The target is ribosome-binding factor A from Mycoplasmatota.

Target sequence: MPSIQHKRKEAAYLRAVSNIVLEEITNANVSLPTVTDAKLSNDGSHLNVYVTFSKNKEKSLEALIGTEGFVRSRLATIKVQRIVPAVHFKIDESADKGQRINNILEEIKNERKS

Starting binder sequence: SERRREIAIAILKIAAHSPDPELQALAREYFERDPENPHLRDLLPLHQRRAEKHPSPVPEEMREILRAFIAAIDPDKDPERKANLERILAAAEQ

The predicted pose of the binder on its target:
């Protein structure tokens, strides 16, 4: 179970990366990203950042991955922990649009059986 | 729950497109009543600021997702949340 301090670091990184991505990444190939979660490795050296996009998820992710170094350099300016984690952008597959409508309809059917 | 998380994410995305004051107020109201997703609630001001700086139409695809979530809410179990989301959808369609 992650410690309270570990969870506080993850929340701080979630807000920081969200701000950087929304305010400072204006590449036309990145369709409006929404950061949905941030997971910090136990030793604090890696930050997995889960994102969704408005459209063109593969092109948007490729472009956003190209910004990982910039994002890391921006994280270095805030005081969350002593080391600056490497940033890894990943798709939040559970929030992905195309499959969700069908899954929602299936969940309605399952919820009503109880 | 996962469903509440998915709805919260959809609201964040919608709030990042439209600076409409009614939509923005309704989004705040939604998160004030959602105790399950405080980290996503904390992101709402960032998304609202993006909509103010770079307004854009709410994509039809996002409106379709929200409509599906609304249809999934049992009106006898959670009528206030269903009504709140219906108002958000109506504001997003303007």
């Amino acid at each position: 179970m992650p410690s309270i301090q570990h969870k506080r670091k993850e929340a701080a990184y979630l807000r920081a990366v969200s701000n950087i991505v929304l305010e400072e990444i204006t590449n036309a190939n990145v369709s409006l990203p929404t950061v949905t979660d941030a997971k910090l490795s136990n030793d604090g050296s890696h930050l997995n950042v889960y994102v969704t996009f408005s459209k063109n998820k593969e092109k948007s992710l490729e472009a956003l991955i190209g910004t990982e170094g910039f994002v890391r350099s921006r994280l270095a300016t805030i005081k969350v922990q002593r080391i600056v984690p490497a940033v890894h952008f990943k798709i939040d597959e559970s929030a992905d649009k195309g499959q969700r409508i069908n899954n929602i309809l299936e969940e309605i059917k399952n919820e009503r059986k109880s | 729950s996962e469903r509440r998380r998915e709805i919260a994410i959809a609201i964040l995305k919608i709030a990042a497109h439209s600076p409409d004051p009614e939509l923005q107020a309704l989004a705040r109201e939604y998160f004030e009543r959602d105790p399950e997703n405080p980290h996503l609630r904390d992101l709402l001001p960032l998304h609202q600021r993006r909509a103010e700086k770079h307004p854009s139409p709410v994509p039809e695809e996002m409106r379709e997702i929200l409509r599906a979530f609304i249809a999934a809410i049992d009106p006898d179990k959670d009528p206030e949340r269903k009504a709140n989301l219906e108002r958000i959808l109506a504001a997003a369609e303007q």

Every structure and every effect described here is computed rather than measured.

What does L43N do to the starting binder? It is predicted to impair binding. In binder helix 3, L43 rests against the target's L14 and R15, whereas asparagine hydrogen bonds to target S18. The new bond apparently does not repay the lost nonpolar contact, and the starting sequence remains the working design.

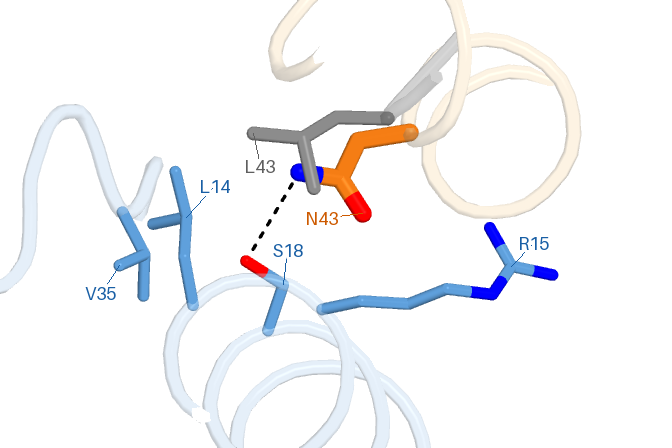
L43N near target L14, R15, S18 and V35, with the old side chain gray, the new one orange and target residues blue. Each close-up shows one of several predicted models, with close polar atoms joined by dashes; a bond that most other predictions lack is treated as absent in the text.

How does E6Q+I65E fare? Predicted affinity falls sharply, and the variant is dropped. Beforehand, E6 in helix 1 forms a salt bridge with target R100, while I65 in helix 4 has no consistent partner. The variant cannot be placed reliably on the target, so its contacts cannot explain the loss.

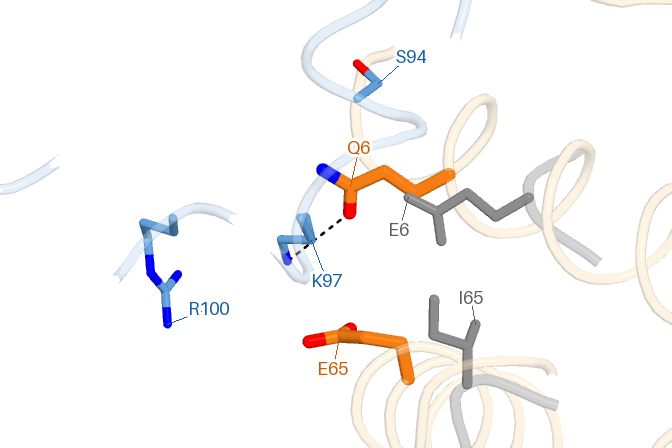
E6Q+I65E, with target S94, K97 and R100.

What about E6Q+K13Q, both in helix 1? Predicted binding is about the same, so the working design stands. Q6 trades the salt bridge for a hydrogen bond to target S94. K13 lies against target T34 and T52 and hydrogen bonds to the latter; Q13 still touches T52 but bonds to target R100. These exchanges may roughly cancel.

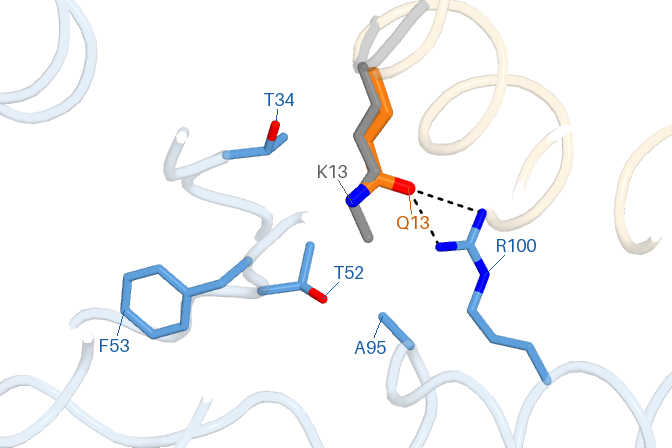
K13Q, with target T34, T52 and R100.

What happens with K13Q+I65E? This pair is predicted to improve binding and becomes the working design. The binder shifts, and Q13 hydrogen bonds to target T34 and the backbone of target L32. Binder I9 gains contact with target T34 and T52, while binder R3 loses its salt bridges. E65 has no regular partner. The reseating of helix 1 may be what helps, but neither substitution can be credited alone.

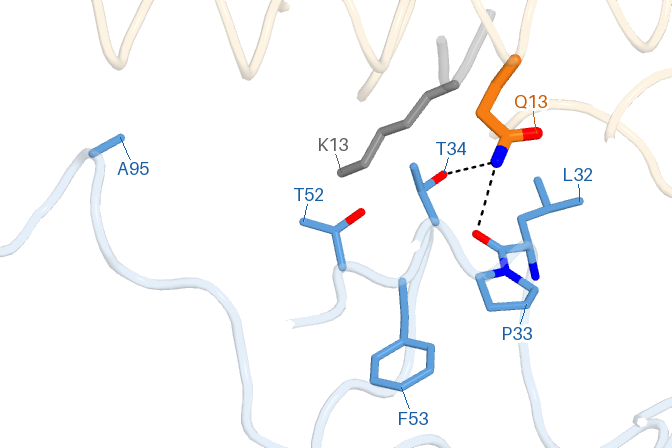
K13Q, with target L32, T34 and T52.

What comes of M62D, in helix 4? Predicted affinity rises, and the substitution is carried forward. Methionine simply leans on target S54, whereas aspartate hydrogen bonds to it. Nearby, binder E61 gains contact with target K55. A short polar side chain plausibly suits the serine hydroxyl in this target loop better than a long, greasy one.

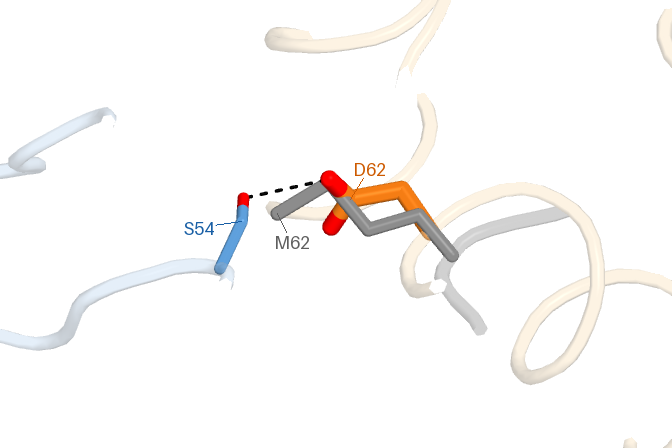
M62D beside target S54.

How does the design respond to I9Y+H54L? Predicted binding is much weaker, and neither substitution is kept. I9 in helix 1 sits against target T34, T36 and T52, and H54, in a binder loop, touches target T26. No dependable arrangement emerges for the variant. Tyrosine may be too large for the threonine surface of the target's strands, though H54L could also be responsible.

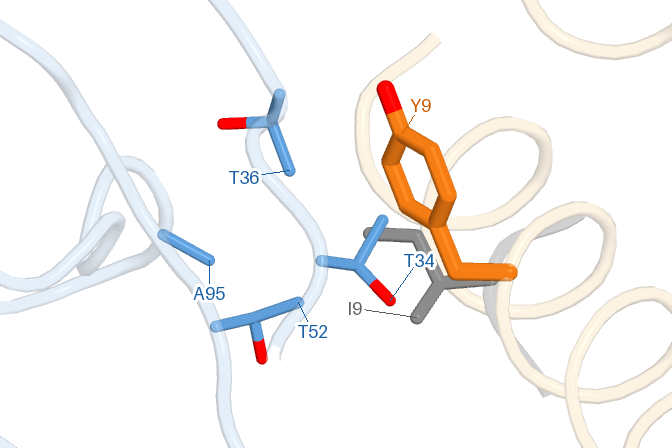
I9Y, with target T34, T36, T52 and A95.

What is the effect of H17Y+L43G? It is predicted to impair binding severely and is discarded. In helix 1, Y17 makes fuller contact with target L32 than histidine does. Glycine, however, gives up the light contacts of L43 with target S18, L22, T34 and V35. The binder shifts, and its I9 leaves target T34 and T52. Glycine may loosen helix 3 as well as removing a side chain, but the two substitutions are not tested apart.

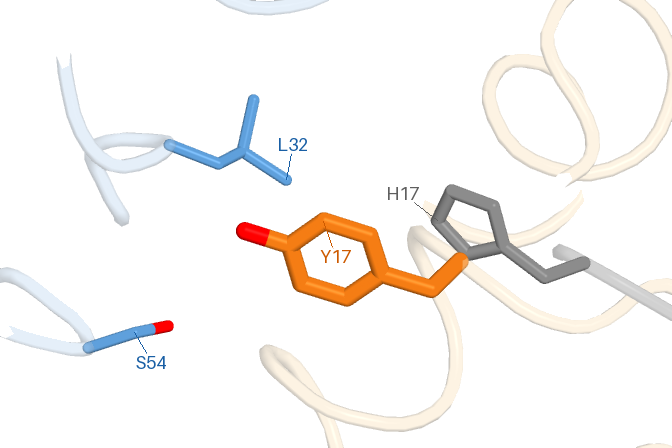
H17Y, with target L32 and S54.

Where does H39Y+D62S lead? Predicted affinity falls, so the working design is unchanged. H39 in helix 3 touches target L14 and T36 and hydrogen bonds to S18 and the V35 backbone; tyrosine loses those bonds and lies against target A11 and L14. S62 hydrogen bonds to target K97 instead of S54. Either change could account for the decline.

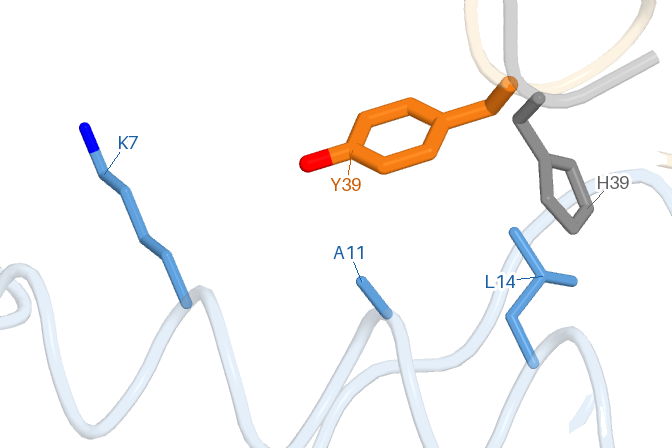
H39Y, with the old binder laid onto the new pose, near target K7, A11 and L14.

What does E6Q+E64A bring? Predicted affinity hardly moves, and the pair is not adopted. Q6 keeps the contact that E6 has with target A95 and adds a hydrogen bond to its backbone. Position 64 in helix 4 has no lasting contact either way. Q6 and E65 coexist here without harm, so their earlier poor showing seems to depend on the surrounding sequence.

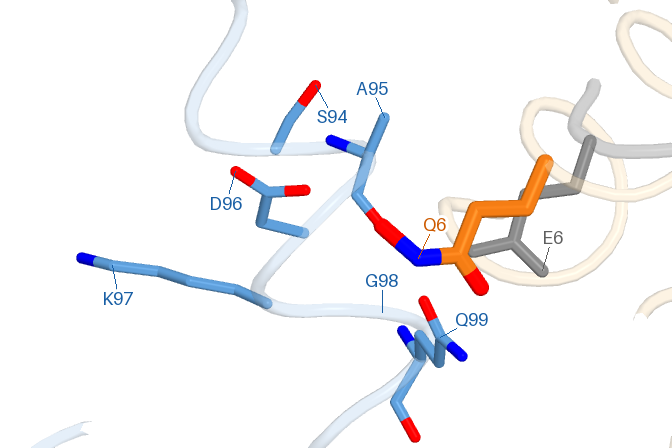
E6Q beside the target stretch from S94 to Q99.

How does H17V+H47W turn out? Predicted affinity falls steeply, and both substitutions are left behind. H17 only grazes target L32, while H47 in helix 3 fits against target L22 and T34. The variant's position on the target is uncertain. Tryptophan might overfill the space that histidine occupies, but a role for the valine cannot be excluded.

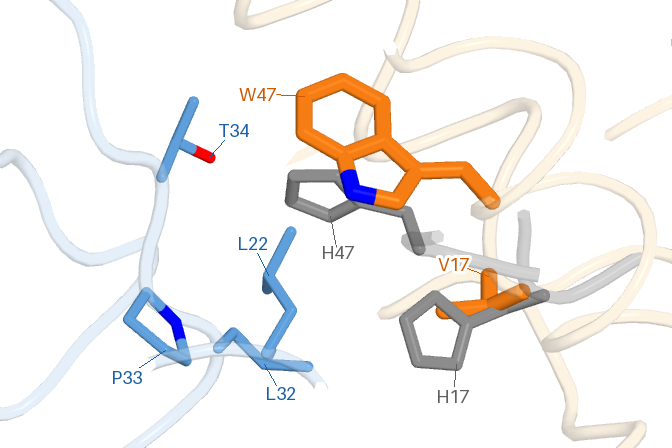
H17V+H47W laid onto the earlier design's pose, with target L22, L32, P33 and T34.

What follows from R4D+H39A? The variant is predicted to improve binding and becomes the working design. Position 4 in helix 1 has no stable target contact before or after. A39 gives up the histidine's hydrogen bonds and just brushes target L14. As the binder shifts, its L43 settles against target L14, and its Q13 touches target T34 and hydrogen bonds to K97. A small residue at 39 may allow a better overall fit, although the charge reversal at 4 may also contribute.

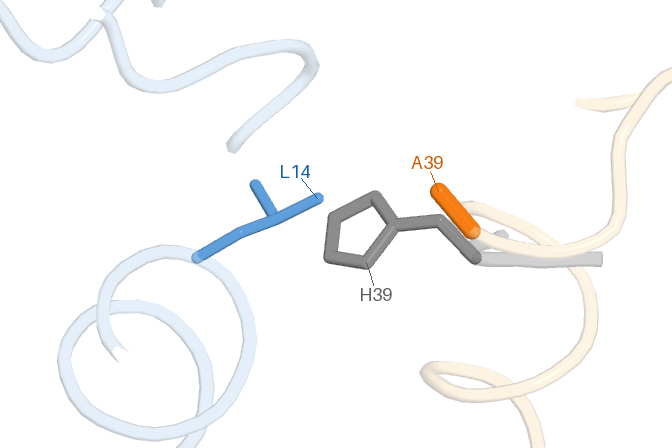
H39A near target L14, with the old binder laid onto the new pose.

What does R3L do in helix 1? It leaves predicted binding essentially unchanged and is not kept. R3 forms a salt bridge with target E107, while leucine finds no regular partner. That bridge seems to be worth little, as is common for charge pairs exposed to water.

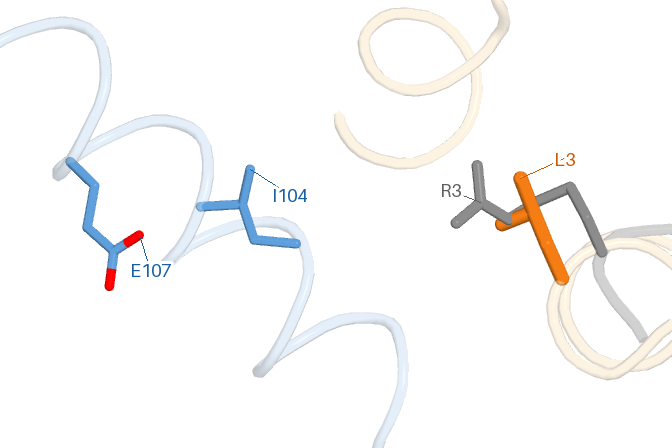
R3L, with target I104 and E107.

What if the charge at position 6 is reversed by E6R? Predicted affinity falls, so glutamate stays. E6 lies against target R100, whereas arginine touches target S94 and hydrogen bonds to its backbone. Binder A68 also loses contact with target I104. Since variants with neutral Q6 can hold level, the cost may come from added length or a positive charge near R100, more than from losing the acid.

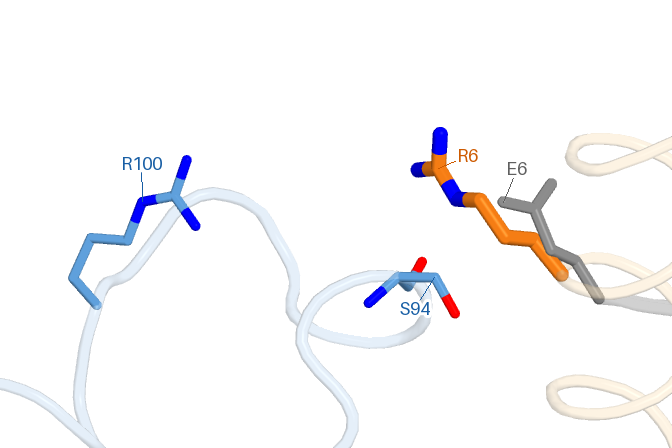
E6R, with target S94 and R100.

How does D62G compare with the working design? Predicted affinity is about level, and D62 is retained. Aspartate now makes both a hydrogen bond to target S54 and a salt bridge with target K97, while glycine scarcely reaches S54. Binder Q13 gains contact with that serine but loses target T34 and K97. The contacts do not explain why so little changes.

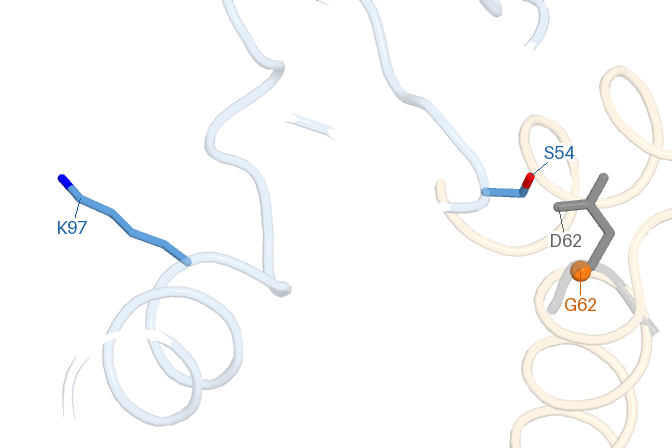
D62G, with target S54 and K97.

What results from L40N, in helix 3? It is predicted to impair binding, and leucine stays. L40 touches target T36 only lightly, and asparagine makes no persistent contact, although binder D42 gains a salt bridge with target R15. So slight a lost contact is a thin explanation; leucine may also support the binder's own fold, and it favors a helix more than asparagine does.

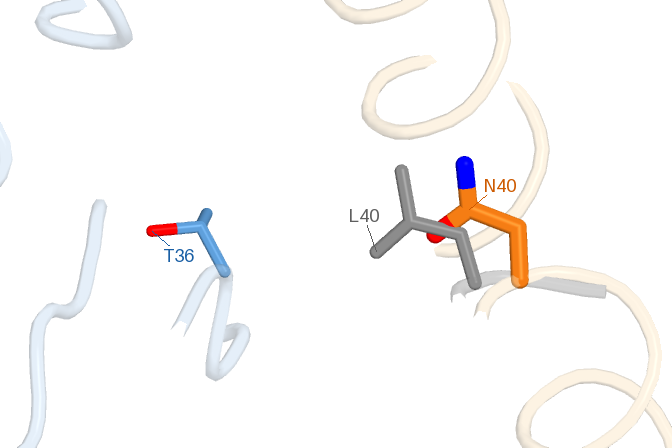
L40N beside target T36.

What does D62Y do? Predicted affinity falls a long way, and the variant is set aside. Tyrosine rests on target S54 without the aspartate's hydrogen bond or its salt bridge to target K97. The binder shifts, separating its E6 from target R100 and its Q13 from target T34. Because glycine also lacks those bonds and is tolerated, bulk is the likelier cause.

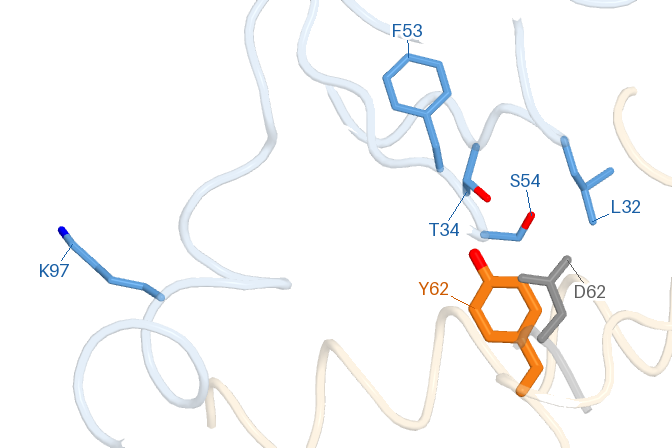
D62Y, with target L32, T34, F53, S54 and K97.

The best design overall carries R4D+K13Q+H39A+M62D+I65E. Its modelled interface is confident, and it is predicted to bind far better than the starting binder.

Final sequence: SERDREIAIAILQIAAHSPDPELQALAREYFERDPENPALRDLLPLHQRRAEKHPSPVPEEDREELRAFIAAIDPDKDPERKANLERILAAAEQ

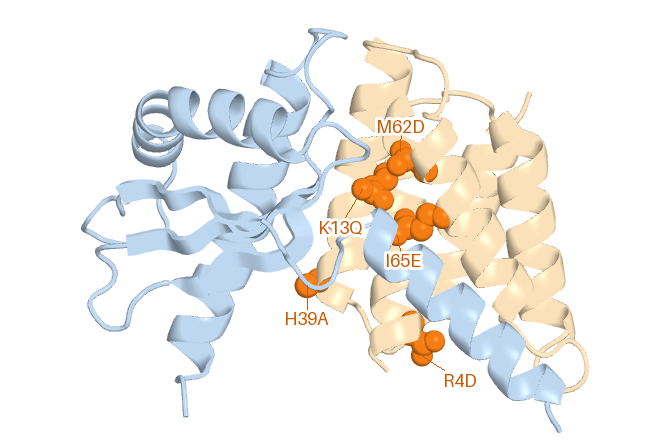
The whole final complex, with the target pale blue, the binder pale orange and side chains that differ from the start as orange spheres.

The predictions favor a binder that engages this target through helices 1, 3 and 4. In helix 1, nonpolar I9 covers target T36, neutral polar Q13 reaches target T34 and K97, and R5 pairs with target D92. Position 6, near target R100, is better served by glutamate than arginine, while the salt bridge from R3 appears dispensable.

In helix 3, the predictions favor leucine at 40 and 43, the latter against target L14 and R15, and a small alanine at 39, tested only alongside D4. Binder L46 lies along the same target helix, and binder H47 and R50 meet target L22.

In helix 4, position 62 does best when small, with aspartate able to bond to target S54 and K97. Binder E65, adopted together with Q13, also pairs with that lysine, while nonpolar A68 and F69, which are never varied, cover target I104.

The predictions argue against asparagine at binder positions 40 and 43 and against bulk at 62. Variants with larger aromatic residues at 9, 17, 39 or 47 also lose predicted affinity, though each carries a second substitution that may share the blame.